# Mutating a minibinder against a DUF2203 family protein

The target is a DUF2203 family protein from the bacterial candidate phyla.

Target sequence: MERIRNKIFSVEEANHMIPYLTQAMGSLTTMAREIGALQREMKVLGAIESSGATSRNQDVRSLRENEARCARLLEEFRAALQEVASNGCVLRDLDLGLVDFYTMARDRVVCLCWRIGEPRVMHWHPTDEGFSGRRPLAELP

Starting binder: SLDREELARLIEIVERLLEKLTDPNDYIMAQNIVNVLYSIEDNGPDFSIYVEDGYLYIDWPLSGGPASLVADVEKSDAFDEIVEFVEGN

Predicted complex (target, then binder):
Amino acid sequence: MERIRNKIFSVEEANHMIPYLTQAMGSLTTMAREIGALQREMKVLGAIESSGATSRNQDVRSLRENEARCARLLEEFRAALQEVASNGCVLRDLDLGLVDFYTMARDRVVCLCWRIGEPRVMHWHPTDEGFSGRRPLAELP
Amino acid sequence: SLDREELARLIEIVERLLEKLTDPNDYIMAQNIVNVLYSIEDNGPDFSIYVEDGYLYIDWPLSGGPASLVADVEKSDAFDEIVEFVEGN
Repeated sequence: MERIRNKIFSVEEANHMIPYLTQAMGSLTTMAREIGALQREMKVLGAIESSGATSRNQDVRSLRENEARCARLLEEFRAALQEVASNGCVLRDLDLGLVDFYTMARDRVVCLCWRIGEPRVMHWHPTDEGFSGRRPLAELP
Repeated sequence: SLDREELARLIEIVERLLEKLTDPNDYIMAQNIVNVLYSIEDNGPDFSIYVEDGYLYIDWPLSGGPASLVADVEKSDAFDEIVEFVEGN
């Protein structure tokens, strides 16, 4: 497993990541949706096969095709996620579109907080809080 | 608080989880956990890890700040082994 180096961002550096993150988060979201859909279909087909009553050659073939496609998408998802992390960005929640960046405020580390759709970094929170604790950037010590 | 051997065992648990996880949201959380553990391993093992109100925290005094919230471990039972390890130590 390749180690991720800690990166301390300025607000400007974090804002420069937004075009990349917007694209990366969209791609990750699309892949996650497809993975979920395949997994749900594989669960249905697997239940039919286990029952033994209605298994057909087409159902077995569809199950294997979905398994292969799902495995390829998982590999792609993991690689894309690793790329985001290798830039020092911390993806917190894909569904809500939340990304944190570590920054230095005086003598302590805090999180700059960005949600997809926000035009720039406008919030921060202490490292022991999450999205619900985010505060306007103007209040940063 | 955990020593170097306990940190290594926790990293192994999370790495095995990453090999098995197929849910994208669970994978994101596990990756975030292991990345913090790698940072601790690189920079010194004096740390504590605990669960409070369904959240996993890592308190690493050399970071200069308060504990870090690293995961919401009530979202999924995929993290039960991590929680059991943390609460058993």

Every structure and binding outcome here is a computational prediction, not a measurement.

## S39E

The binder's S39, in helix 2, only grazes the target's I4 and N6. If I had to sum up the predicted effect of S39E in a word, it'd be neutral. The longer glutamate rests against N6 and hydrogen bonds to it, but that apparently adds little. The starting design remains the current lead.

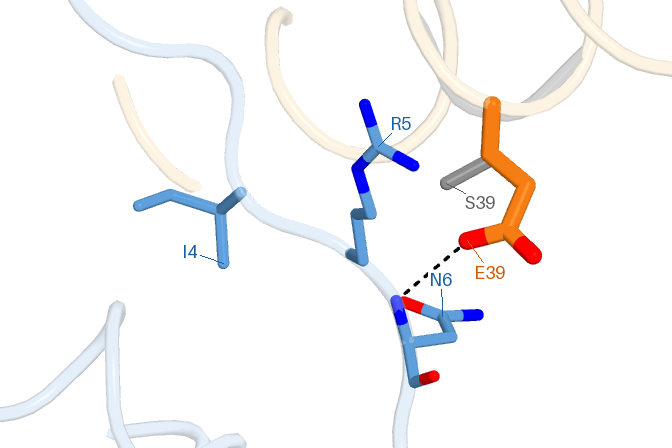
S39E near the target's I4, R5 and N6, with the old side chain in gray, the new one in orange and target residues in blue. Each close-up shows one of several predicted models, with close polar atoms joined by dashes; the discussion ignores those that don't recur across predictions.

## D23W

D23, in the binder loop before helix 2, makes faint contact with the target's Q39. Bottom line on D23W: predicted binding is essentially unaffected. The tryptophan lies against Q39, and the binder's T22 gains a hydrogen bond to that residue. A polar glutamine may offer a big aromatic ring little reward, and the mutation is dropped.

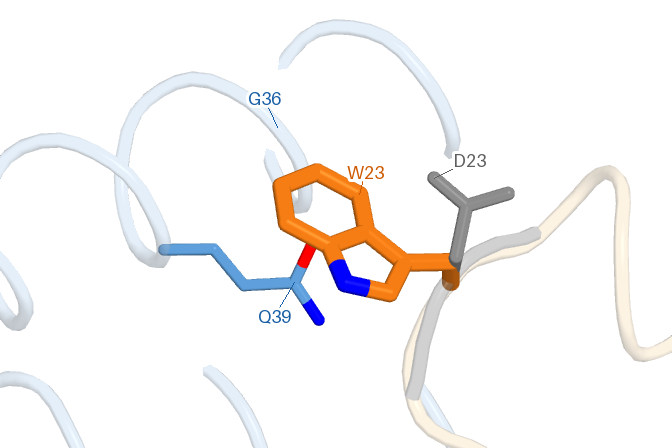
D23W with the target's G36 and Q39.

## L21V

In the same binder loop, L21 hydrogen bonds through its backbone to the target's R78. The computed effect of L21V on binding is neutral. Valine makes the same bond, as you might expect when the side chain isn't involved. The lead keeps its leucine.

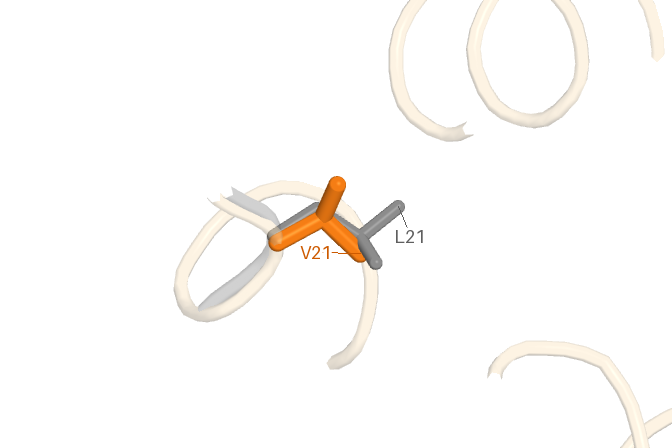
L21V, with no target residue close enough to draw.

## E15R/D42E

The binder's E15, in helix 1, brushes the target's M1, while D42, in helix 2, has no steady contact. Modelled binding after E15R/D42E remains comparable. R15 finds no lasting partner and E42 only just reaches the target's R3. Both seem too peripheral here to matter, and neither is kept.

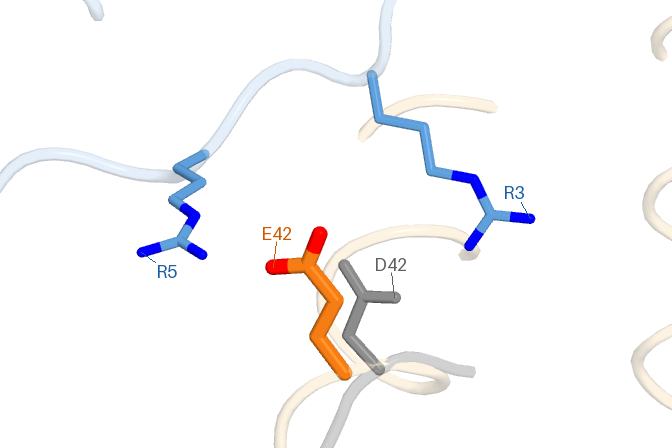
D42E with the target's R3 and R5.

## S68G

S68, on the binder's strand 3, lightly touches the target's T127. According to the prediction, S68G makes the binder no better or worse at holding the target. Glycine skims T127 and D128, while the binder's Y57 and P66 lose their packing with D128 and P66 loses its backbone bond to T127. Those contacts appear dispensable in this design. Serine stays.

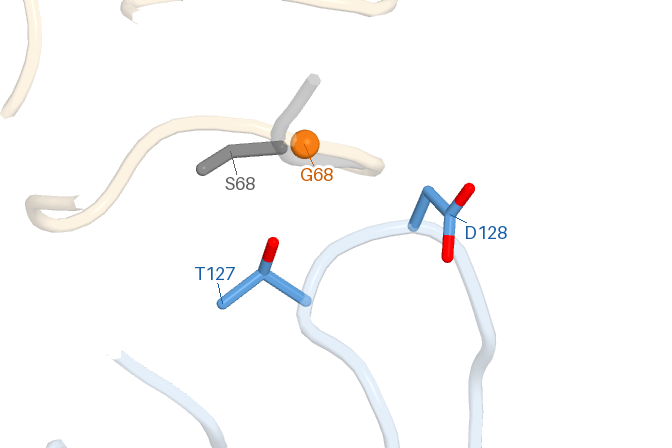
S68G with the target's T127 and D128.

## P24V/N43D

At the start of binder helix 2, P24 nestles against the target's A32, I35 and F77. N43, at the far end, has no steady contact. Placed in the current lead, P24V/N43D shifts predicted binding favorably, and this variant becomes the new lead.

Valine keeps I35 and F77 but gives up A32, and D43 still has no stable partner. The branched valine may suit this hydrophobic patch better, or the added negative charge may complement the target's arginine-rich N-terminus. The contacts don't settle it, so neither mutation gets the credit alone.

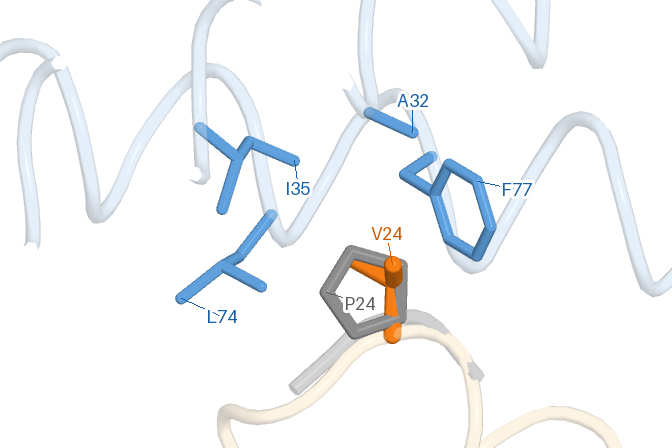
P24V with the target's A32, I35, L74 and F77.

## E15Q/S68T

The binder's E15 and S68 make only glancing contacts, with the target's M1 and T127 respectively. In a word, the prediction for E15Q/S68T is neutral. Q15 has no steady contact, while T68 sits more snugly against T127. With glycine also tolerated, side-chain size at 68 seems to matter little. The lead is unchanged.

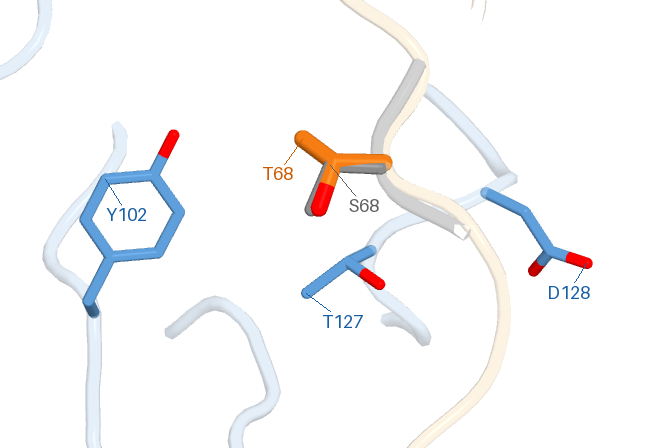
S68T with the target's Y102, T127 and D128.

## Q31L

Q31, in binder helix 2, leans on the target's L81. Bottom line on Q31L: no real change in computed binding. Leucine extends the packing to the target's M1 and Q82, and the binder's Y27 gains a hydrogen bond to Q82. Glutamine may already cover L81 well enough, and it stays.

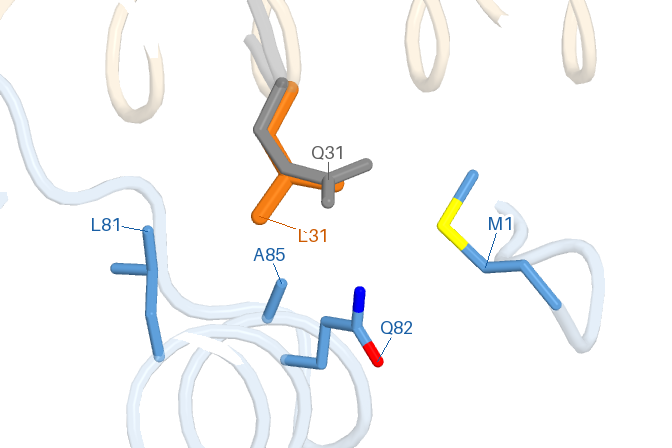
Q31L with the target's M1, L81, Q82 and A85.

## E41Q/S68G

The binder's E41, in helix 2, forms a salt bridge with the target's R3, and S68 grazes the target's T127. The expected effect of E41Q/S68G on binding is neutral, so neither is adopted.

Q41 still hydrogen bonds to R3, and the binder's D42 trades a salt bridge with the target's R5 for one with R3, which may compensate. G68 stays in faint contact with T127 and D128. Nearby, the binder's S63 and P66 lose backbone bonds to the target's V109 and T127, while P66 picks up its Y102.

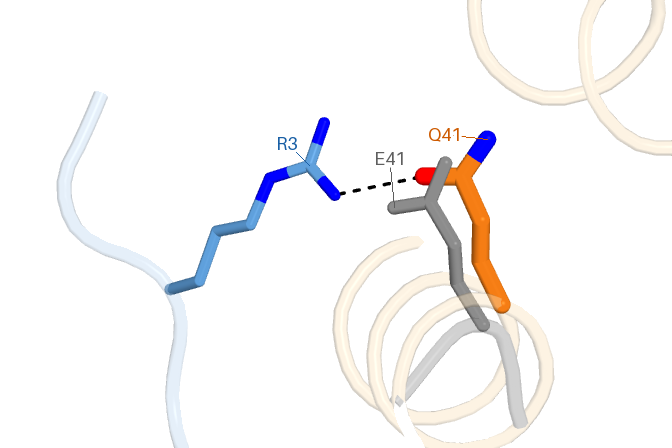
E41Q with the target's R3.

## S39D

In the current lead, the binder's S39 hydrogen bonds to the target's N6. After S39D, predicted binding stays about the same. Aspartate bonds to both the side chain and backbone of N6 and forms a salt bridge with the target's R5, as does the binder's D43. These polar gains may be offset by the cost of shedding water. S39 is retained.

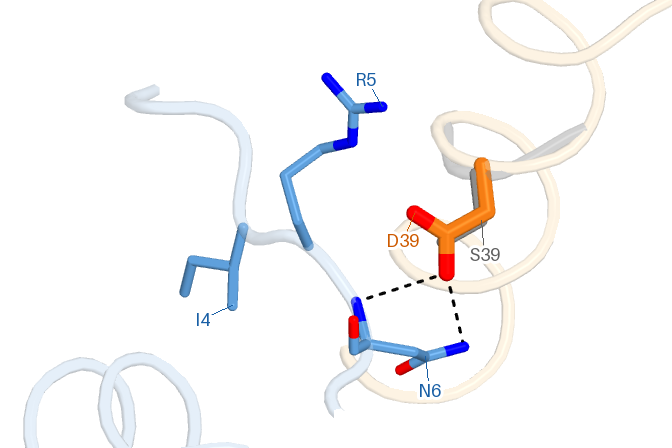
S39D with the target's I4, R5 and N6.

## Y57R

Y57, on binder strand 2, rests against the target's D128. According to the prediction, Y57R makes the binder better at holding the target, and it joins the lead.

Arginine forms a salt bridge with D128, and giving that carboxylate a charged partner is the likeliest reason for the gain. Other contacts move too. The binder's D42 and D43 pair with the target's R3 and R5 respectively, and its L62 meets the target's N6, while hydrogen bonds from binder S39, S63 and P66 disappear.

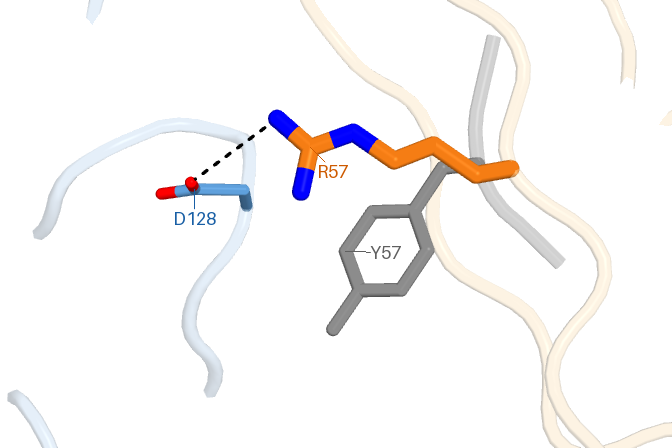
Y57R with the target's D128.

## L21V/R57L

The binder's L21 makes its backbone bond to the target's R78, and R57 pairs with the target's D128. Introduced into the current lead, L21V/R57L shifts modelled binding sharply for the worse and is discarded.

V21 preserves the backbone bond, but L57 hardly reaches D128. The binder also loses the D42 bridge to the target's R3 and the L62 packing with its N6 and I8. Since L21V alone was neutral in the starting design, R57L is the likelier cause: leucine has neither arginine's charge nor tyrosine's reach.

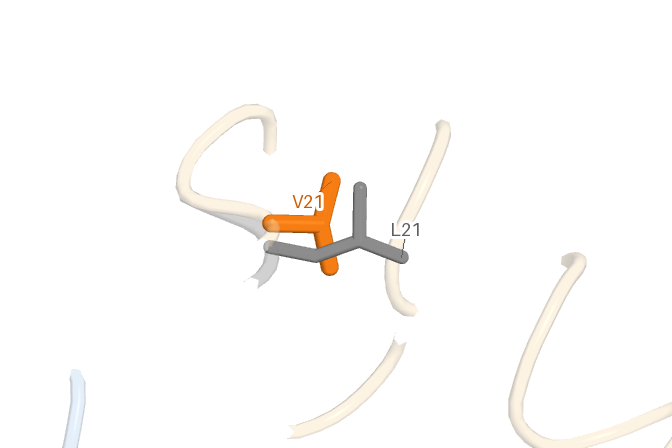
L21V, with no target residue near enough to be shown.

## A67K

A67, on binder strand 3, sits against the target's V109. My one-word summary of the prediction for A67K is worse. Lysine still touches V109, but the binder's L62 comes away from the target's N6 and I8, and D43 loses the target's R5, though S39 regains its bond to N6. A long, charged side chain probably crowds this spot, so alanine stays.

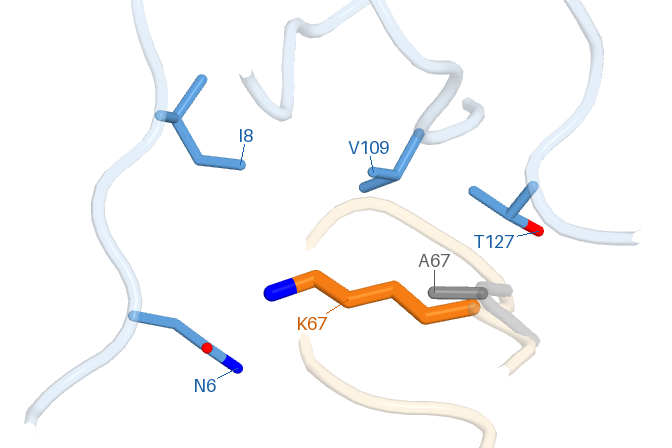
A67K with the target's N6, I8, V109 and T127.

## T22R/D42E

The binder's T22 makes a backbone bond to the target's Q39 and contacts its L74. Binder D42 now bridges the target's R3 and R5. Bottom line on T22R/D42E: predicted binding holds steady. R22 preserves both threonine contacts, plausibly through its backbone and nonpolar stem. E42 keeps only R5, and the binder's D43 loses its own bridge to R5, suggesting some slack in this charged cluster. Neither mutation is carried forward.

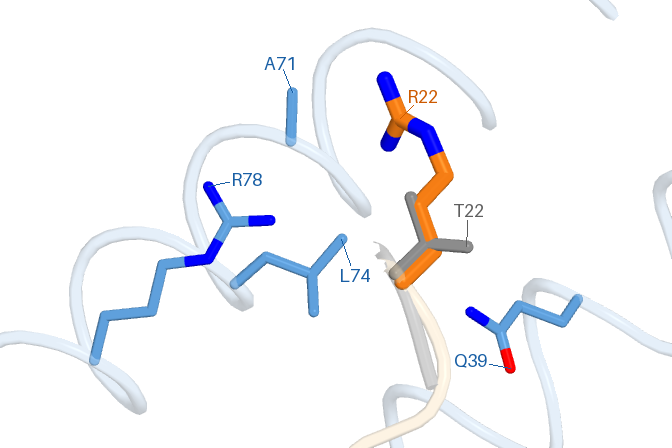
T22R with the target's Q39, A71, L74 and R78.

## L18G

L18, in binder helix 1, has only marginal contact with the target's R78. The modelled effect of L18G on binding is neutral. Glycine brushes the target's M1 and R78, and the binder's Y27 and V34 now contact M1, perhaps because room has opened up. Binder Q31 gains a bond to the target's Q82, while the D43 bridge drops out. Leucine seems to add little at the interface, but the lead keeps it.

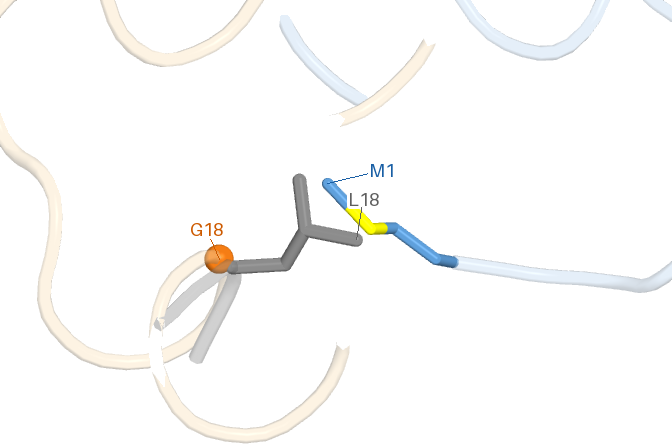
L18G with the target's M1.

## L18R/I28H

The binder's L18 skims the target's R78, while I28, in helix 2, tucks among the target's F77, L81, L91 and L94. Computed binding deteriorates after L18R/I28H, and the lead stands.

R18 only grazes the target's M1. H28 keeps the leucines but loses F77, and the binder's D42 and D43 lose bridges to the target's R3 and R5 respectively, despite a few new contacts elsewhere. A polar histidine in so hydrophobic a pocket is the natural suspect, although this variant doesn't separate the two mutations.

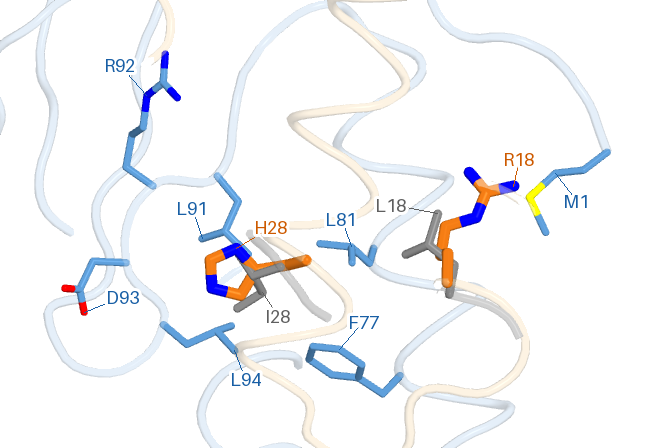
I28H and L18R with the target's M1, F77, L81, L91, R92, D93 and L94.

## Q31L in the current lead

The binder's Q31 still lies against the target's L81. The prediction says Q31L leaves the binder no better or worse at holding the target. Leucine contacts L81 and Q82. Elsewhere, binder L18 and W60 gain the target's M1 and Y102, while D43 and S68 lose contacts with its R5 and T127. Extra hydrophobicity at 31 again seems unnecessary, and glutamine remains.

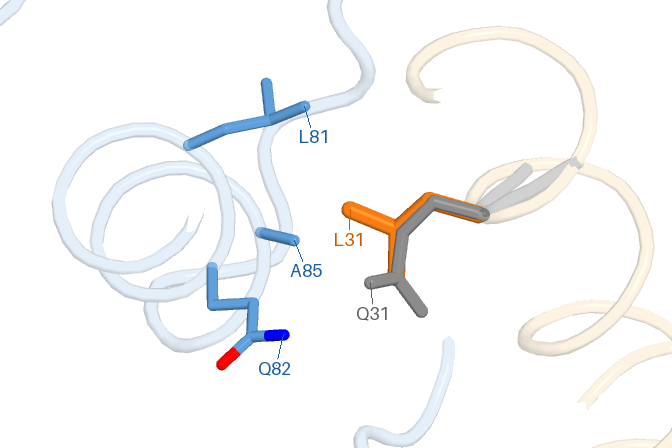
Q31L with the target's L81, Q82 and A85.

## E41T

The binder's E41 forms a salt bridge with the target's R3. Placed in the current lead, E41T leaves predicted binding where it was and isn't kept. Threonine only brushes the target's R5, and the binder's D42 and D43 lose bridges to R3 and R5 respectively. New contacts from binder S39 to the target's N6 and from W60 to its Y102 may compensate, or these salt bridges may simply be worth little.

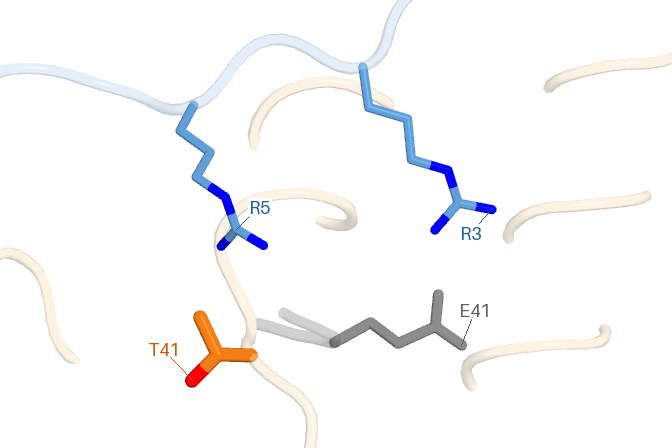
E41T with the target's R3 and R5.

## V24A/A67G

The binder's V24 contacts the target's I35 and F77, and A67 rests on the target's V109. In short, the prediction for V24A/A67G is much worse, and both mutations are rejected.

A24 retains only F77, and G67 leaves V109 for a faint contact with the target's T127. The binder's R57 loses its bridge to the target's D128, and P66 loses the target's R108. New hydrogen bonds from binder T22 and N25 don't rescue it. Both mutations remove nonpolar surface, and glycine may also loosen strand 3, but their shares of the loss can't be separated.

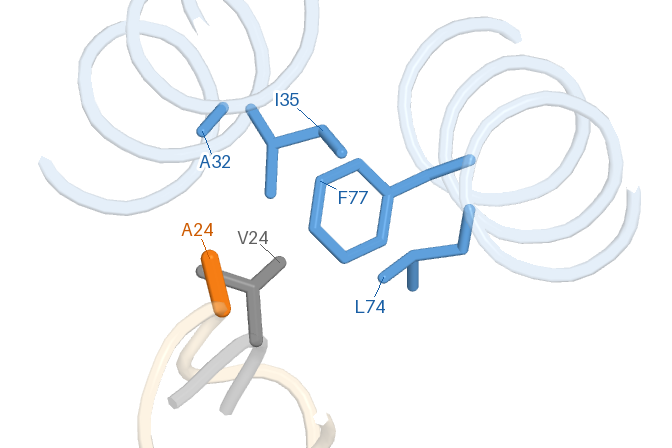
V24A with the target's A32, I35, L74 and F77.

## The final design

The best design overall is P24V/N43D/Y57R. It is predicted to bind far better than the starting design, and its interface is modelled with confidence.

Final binder: SLDREELARLIEIVERLLEKLTDVNDYIMAQNIVNVLYSIEDDGPDFSIYVEDGYLRIDWPLSGGPASLVADVEKSDAFDEIVEFVEGN

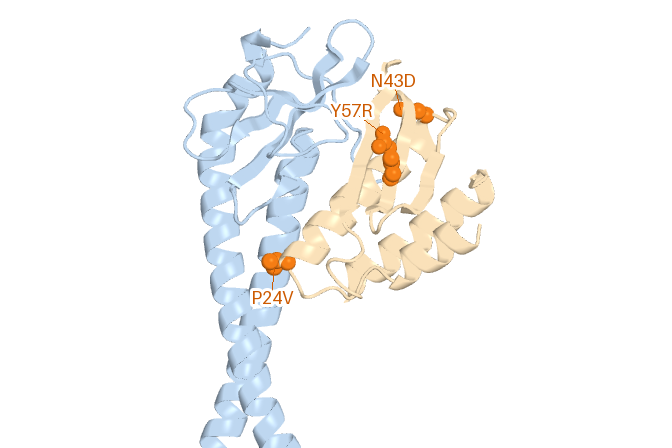
The final complex, with the target in pale blue, the binder in pale orange and side chains that differ from the start as orange spheres.

## What this target wants

The predictions favor nonpolar side chains on binder helix 2, facing the target's I35, F77, L81, L91 and L94. Valine at 24 and isoleucine at 28 fill that role, and variants that included alanine at 24 or histidine at 28 fared worse. Around them, binder Y27 covers the target's R78 and L81, N32 bonds to the backbone of its L91, and the backbone at 21 and 22 bonds to its R78 and Q39.

On the binder's sheet, the predictions favor arginine at 57, opposite the target's D128, the only mutation to improve computed binding on its own. They also favor alanine at 67, against the target's V109, with binder L62 packed among the target's N6, I8, Y102 and V109. Leucine at 57 and lysine or glycine at 67 look best avoided, though only the lysine was tested alone.

Acidic residues at binder positions 41 to 43 complement the target's R3 and R5, but individual salt bridges come and go with little predicted effect. Likewise, extra contacts at binder positions 23, 31, 39 and 68 bring no clear gain. The predictions favor protecting the hydrophobic fit and the charge pair with D128 over adding contacts around the edges.